# Nanobody variants against a DUF1801 domain-containing protein

The target is a DUF1801 domain-containing protein from Microbacteriaceae.

Target sequence: MNSTKPSTPDQFFAGLPSGAKVALERLRAVIRTAVPEAEEVLGYGIPTYRLAGKPLVSLGAASKHLSLYVMDTAFADTHAERLAGFDASGGAIRFTPAAPLPADLVQWVVEERVRAVTAA

Starting nanobody, numbered sequentially rather than by an antibody scheme: QVQLQESGGGLVQPGGSLRLSCAASGSTSPPDFMGWYRQVPGKERELVATISIFGGTEFADSARGRFTISRGNAKNTVYLQMNNLKPEDTAVYYCWSLFMSSSTGKTWGQGTQVTVSS

This is the structural model for those sequences.
Amino acid sequence: MNSTKPSTPDQFFAGLPSGAKVALERLRAVIRTAVPEAEEVLGYGIPTYRLAGKPLVSLGAASKHLSLYVMDTAFADTHAERLAGFDASGGAIRFTPAAPLPADLVQWVVEERVRAVTAA
Amino acid sequence: QVQLQESGGGLVQPGGSLRLSCAASGSTSPPDFMGWYRQVPGKERELVATISIFGGTEFADSARGRFTISRGNAKNTVYLQMNNLKPEDTAVYYCWSLFMSSSTGKTWGQGTQVTVSS
């Protein structure tokens, strides 16, 4: 296999276009501050954050948008009021470098996921 | 709704190979994840392999090194290449797909039988 793909989260971020890199590194910082004990790995080909082996969120970059993947496909339905005005459905919250997610929203999402995985 | 169509199962001798295919239809975009589970009668289903739309793969320990998973160019088809098959690989193999934007969870195929004669 001659294709070079990121094998670490640092390599993933280093390979992003400038706008996407800035936007997702900001989310990375919010996540790591909110849950410093979470493991950051390159899961599914993208930065994935796990607490005690259970996935919390992942950060995705597509050609037309960025995604905060919440590892709960019921999340957007459960939290429809809080997520009103954001491009959210199922377990995906989509955004762009031009319209980044507010840090307090990202922190809240991560904290909700922490509560869900620790309550089990 | 998304429908999964599987093919490629069958009977093979130990040490042989099979390639399973699964195509997702009924959606305008490819699934975020596709993969395979398998089930031996009387046992719980177990994950075999997963591939994301980003090309990242995950394998069960029993499959690592012997199986590979890939997606077609349009990313709505997934392939499982199974090499060096063993009798313990005998199971019904279920294709699955997942759209992270959907609240309905995984969609499953009908399953395809893989039998490795001892």

All structures and effects on binding are computed, not measured.

## 1. G56R, E58I

Carrying G56R and E58I, the binder is predicted to bind far more weakly than the starting design, which remains the reference. Both sites are in CDR2, where G56 skims target Y44 and G45, and E58 packs against Y44. The variant has no reliable pose. Arginine may crowd the space beside glycine, or isoleucine may be a poor substitute for the longer, polar glutamate.

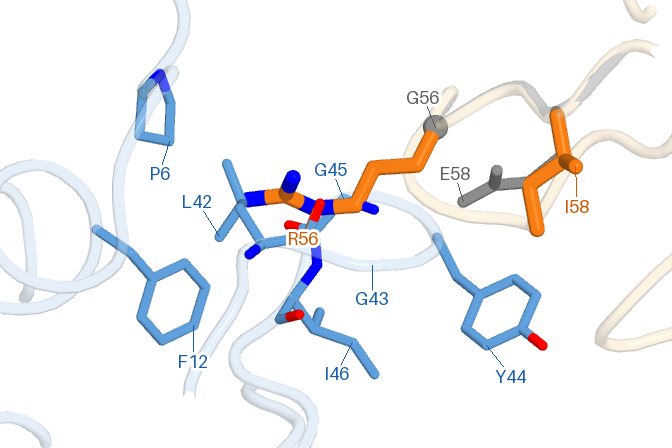
G56R and E58I overlaid on the reference pose near target Y44 and G45, with old side chains gray, new ones orange and target residues blue. Throughout, dashed lines are the polar contacts of just the one model drawn; the discussion ignores those that don't recur across predictions.

## 2. S102R, T104N

S102R with T104N seems to leave predicted affinity about the same, and the reference stands. In CDR3, residue 102 only brushes target T73 and G90 as either serine or arginine, and 104 makes no lasting contact. Nearby changes may cancel: binder M100 gains packing on target M71 and S103 a backbone hydrogen bond to T73, while S101 loses its backbone bond to G90.

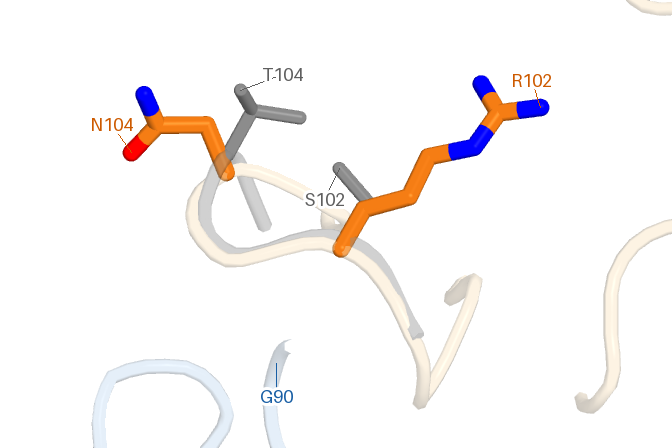
S102R and T104N, shown with target G90.

## 3. T50V, S52N, S101Q, S102R

Within the binder, T50V, S52N, S101Q and S102R together increase predicted affinity, making this variant the reference. In CDR2, V50 packs on target Y44, which threonine did not steadily reach. N52 keeps serine's hydrogen bond to the Y44 backbone, though not its packing. Binder F33, F54 and W96 gain packing on target I46, A62 and Y44, respectively.

In CDR3, Q101 gives up backbone bonds to target S89 and G90, R102 stays peripheral, and S103 loses its bond to target D77. Better nonpolar coverage around Y44 plausibly outweighs these losses, but no mutation is isolated.

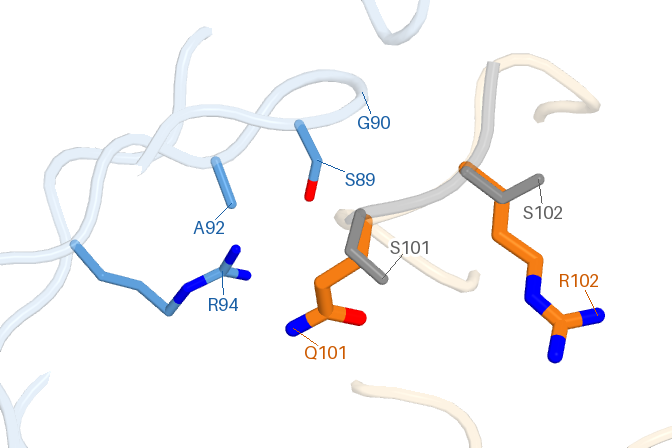
S101Q and S102R beside target S89, G90, A92 and R94.

## 4. N52L, G56R, T57S, E58T

When N52L, G56R, T57S and E58T are applied, binding is expected to weaken sharply, so none is kept. In the reference, N52 and E58 both hydrogen-bond to the backbone of target Y44, while G56 and T57 graze G45. No convincing complex emerges. Leucine's side chain cannot form such a bond and threonine may be too short, although G56R is again a suspect.

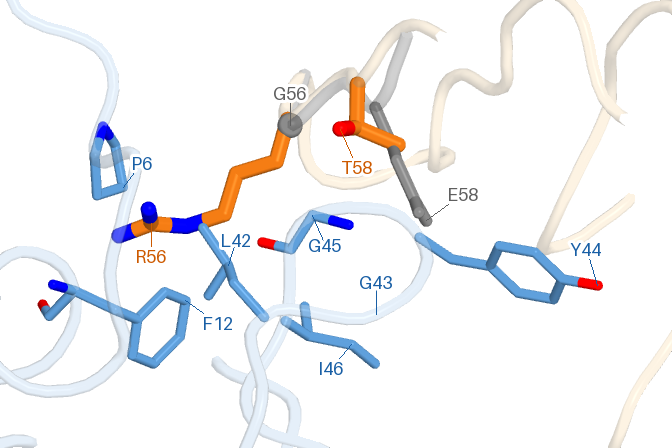
E58T and G56R overlaid on the reference pose near target G43, Y44 and G45.

## 5. F54I, F99E

Set against the reference, the F54I, F99E variant is predicted to bind more weakly and is dropped. Binder F54 lies against target G60, A61, A62 and Y69, whereas I54 merely brushes A61. A branched side chain probably covers this patch less well than a flat ring. In CDR3, residue 99 remains at the edge of target T73. Binder S103 regains its bond to D77, but M100 stops packing on T73.

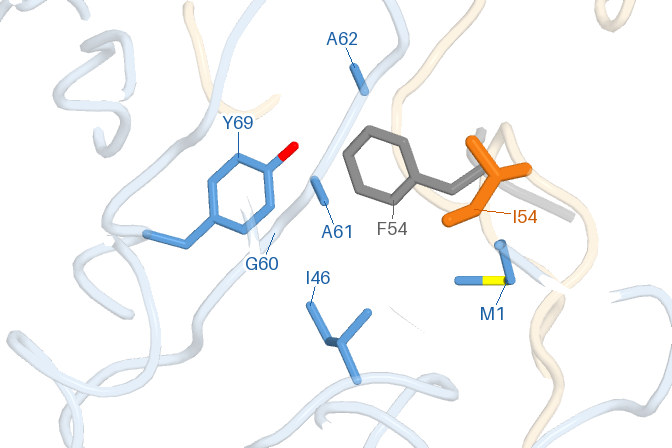
F54I beside target G60, A61, A62 and Y69.

## 6. L98M, F99Y

Carrying L98M and F99Y, the binder forms a stronger predicted interaction and becomes the reference. Both CDR3 residues only skim target T73 before and after, so their own contacts do not explain the gain. Elsewhere, binder E58 gains packing on target G43 and a salt bridge to R50, and S103 bonds to D77. Binder D32 loses a hydrogen bond to target Y69, and F54 its packing on A61. The effect may be an indirect adjustment of the loops.

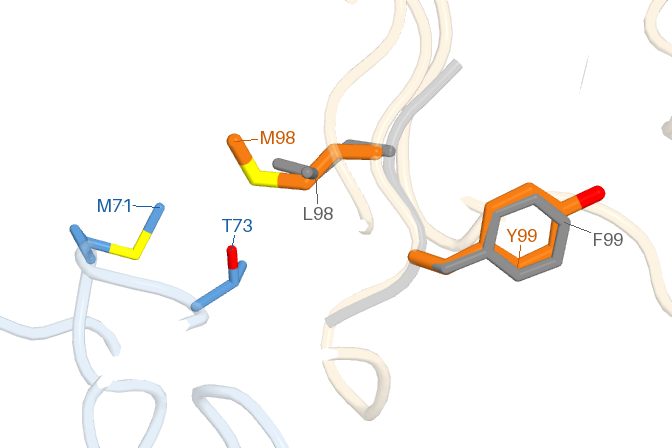
L98M and F99Y near target M71 and T73.

## 7. F33N, Y99H

F33N with Y99H seems to diminish predicted affinity greatly, and the reference is unchanged. F33, in CDR1, packs against target Y44 and I46, while Y99 has little contact with T73. The variant cannot be placed with confidence. Small, polar asparagine would cover those two side chains poorly, though histidine may also contribute.

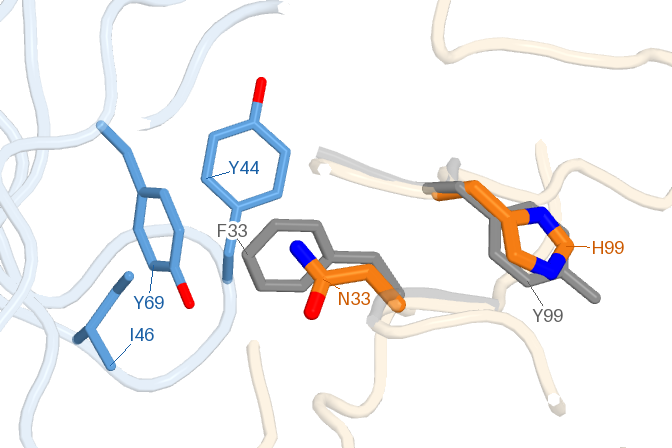
F33N and Y99H overlaid on the reference pose near target Y44, I46 and Y69.

## 8. G56P, Y99L

Within the binder, G56P and Y99L cause a large drop in predicted affinity and are discarded. G56 lightly touches target K5, Y44 and G45, and Y99 skims T73. The new pose is uncertain. Proline, like arginine earlier, may disturb a CDR2 turn that relies on glycine's small size and backbone freedom, but Y99L cannot be excluded.

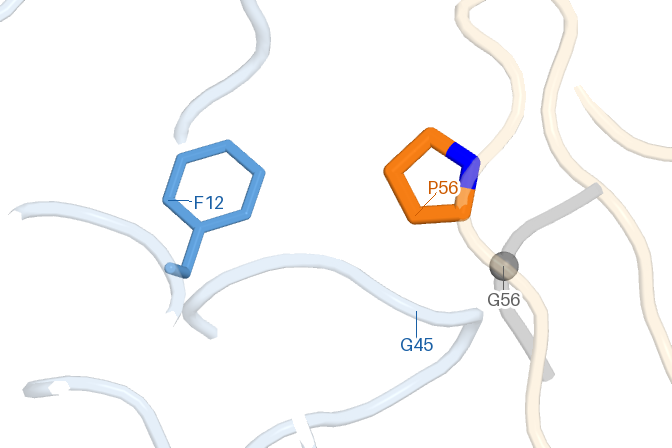
G56P near target F12 and G45.

## 9. T57N, M100V

When T57N and M100V are applied, predicted binding weakens greatly, leaving the reference in place. T57 only grazes target L42 and G45. M100 packs on target Y69, M71 and G91, and its backbone pairs with those of G91 and A92. With no dependable pose, the cause is an inference: short, branched valine may lack methionine's reach.

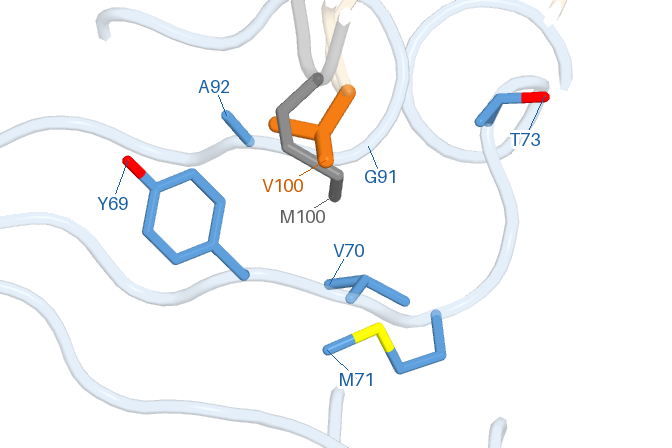
M100V among target Y69, M71, G91 and A92.

## 10. D32L, F33I, R102S, G105H

Compared with the reference, the D32L, F33I, R102S, G105H variant is predicted to bind far more weakly and is set aside. Binder D32 brushes target Y69, and R102 and G105 skim T73. Only F33 packs substantially, on target Y44 and I46. The complex is poorly defined. If position 33 is responsible, hydrophobicity without a ring is insufficient there.

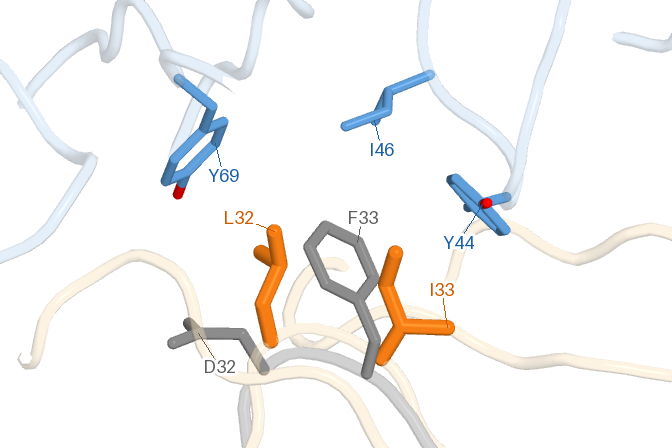
F33I and D32L beside target Y44, I46 and Y69.

## 11. M100F, Q101D, R102D, S103G

Carrying M100F, Q101D, R102D and S103G, the binder has a much weaker predicted interaction, so the reference holds. Besides M100's packing, this stretch supplies hydrogen bonds from Q101 to target S89 and R94, and from S103 to T73 and D77. No credible pose remains. Rigid phenylalanine may not fit where methionine bends, and glycine removes the hydroxyl available to D77.

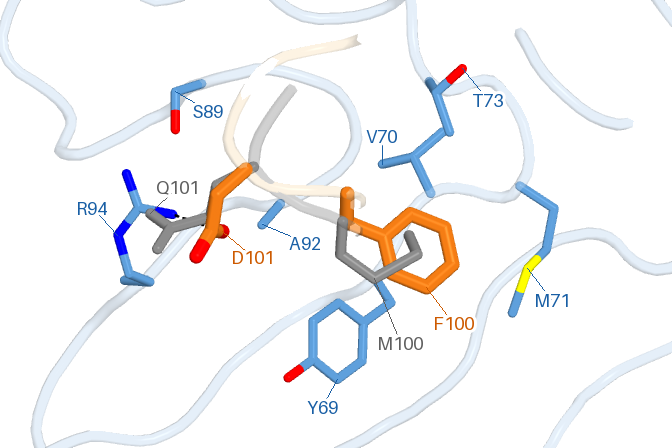
M100F and Q101D near target Y69, M71, S89 and R94.

## 12. V50I, F54L, G55A, G56R

The combination V50I, F54L, G55A and G56R seems to reduce predicted affinity sharply and is not kept. In the reference, V50 packs on target Y44 and F54 on A62, while both glycines brush K5. The variant's placement is unresolved. Losing the ring and both glycines could reshape CDR2, but their effects cannot be separated.

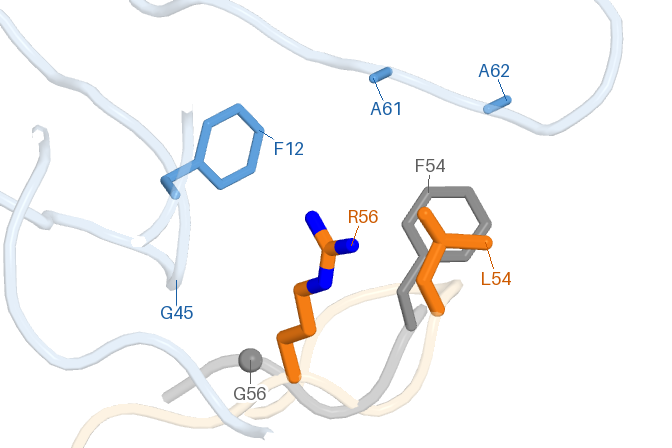
G56R and F54L near target G45, A61 and A62.

## 13. D32Y, F54Y

Within the binder, D32Y and F54Y greatly decrease predicted affinity, and the reference stays. D32 lies lightly against target Y69, and F54 packs on A62. No trustworthy pose is found. Tyrosine preserves the ring at 54, so its hydroxyl may be unwelcome, or the added bulk at 32 may crowd target Y69.

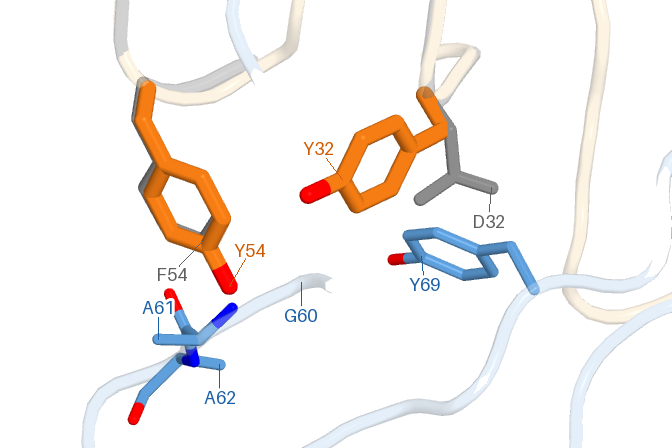
F54Y and D32Y overlaid on the reference pose near target A62 and Y69.

## 14. F33V, T57W

When F33V and T57W are applied, binding is expected to weaken greatly, and neither is retained. F33 covers target Y44 and I46, while T57 grazes L42 and G45. The variant has no well-defined binding mode. Like asparagine and isoleucine, valine may leave a gap at 33, though tryptophan could also be too large for 57.

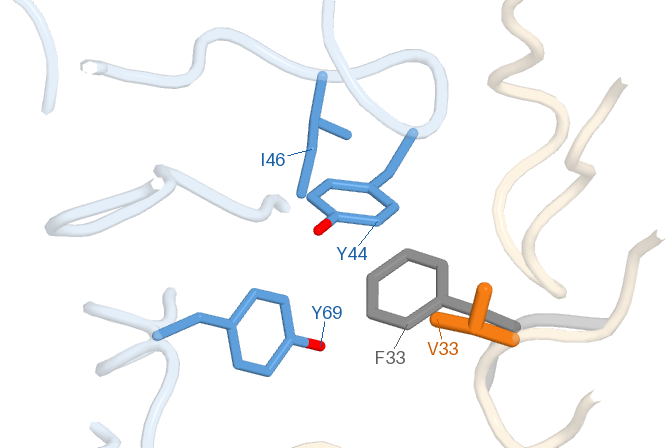
F33V overlaid on the reference pose beside target Y44, I46 and Y69.

## 15. T57N, G105I

Against the reference, the T57N, G105I variant is predicted to bind far more weakly and is dropped. T57 skims target L42 and G45, and G105 skims T73. These light contacts do not explain why the pose becomes uncertain; loop shape may matter. T57N also accompanied M100V, so that earlier loss cannot be assigned to valine alone.

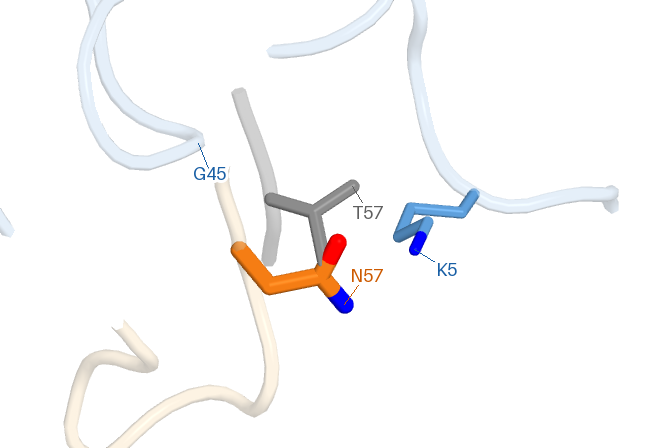
T57N near target K5 and G45.

## 16. W96L, T104N

Carrying W96L and T104N, the binder forms a stronger predicted interaction and becomes the reference. In CDR3, L96 gives up tryptophan's packing on target Y44, while N104 begins to brush T73. Binder F33 gains packing on target M71, and G105 a backbone hydrogen bond to T73. Removing bulk may let the loops settle differently. T104N brought no clear gain alongside S102R, which hints at W96L without isolating it.

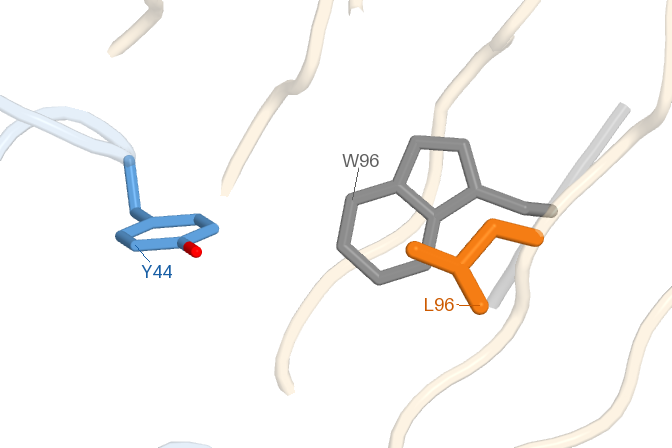
W96L beside target Y44.

## The resulting design

The best design overall carries T50V, S52N, W96L, L98M, F99Y, S101Q, S102R and T104N. It has a confidently modelled interface and is predicted to bind far better than the start.

Final sequence: QVQLQESGGGLVQPGGSLRLSCAASGSTSPPDFMGWYRQVPGKERELVAVINIFGGTEFADSARGRFTISRGNAKNTVYLQMNNLKPEDTAVYYCLSMYMQRSNGKTWGQGTQVTVSS

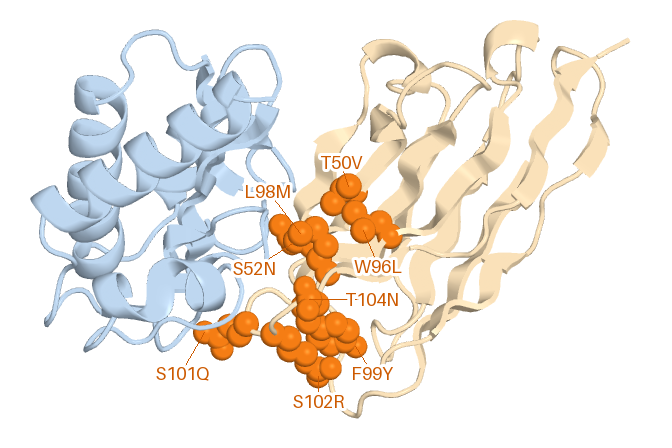
The final complex, with the target pale blue, the binder pale orange and side chains that differ from the start as orange spheres.

## What the target wants

Around the target's Y44 loop, the predictions favor nonpolar cover with polar anchors. Binder F33 spans target Y44, I46 and M71, V50 adds packing on Y44, and F54 rests on A62. Binder N52 and E58 hydrogen-bond to the Y44 backbone, with E58 also pairing with target R50.

In CDR3, they favor a long, flexible hydrophobic residue at 100, where methionine packs on target Y69, M71, T73 and G91 and pairs its backbone with G91 and A92. Polar neighbors complete the site: binder Q101 bonds to target S89 and R94, and S103 to D77. Binder position 96 does not need an aromatic ring, and 102 accepts serine or arginine.

The predictions argue against replacing binder F33, F54, M100, T57 or the glycines at 55, 56 and 105. Several of these touch the target only lightly, although G55 and G105 end up making backbone bonds to target K5 and T73. Every variant combines mutations, so each positional preference remains an inference.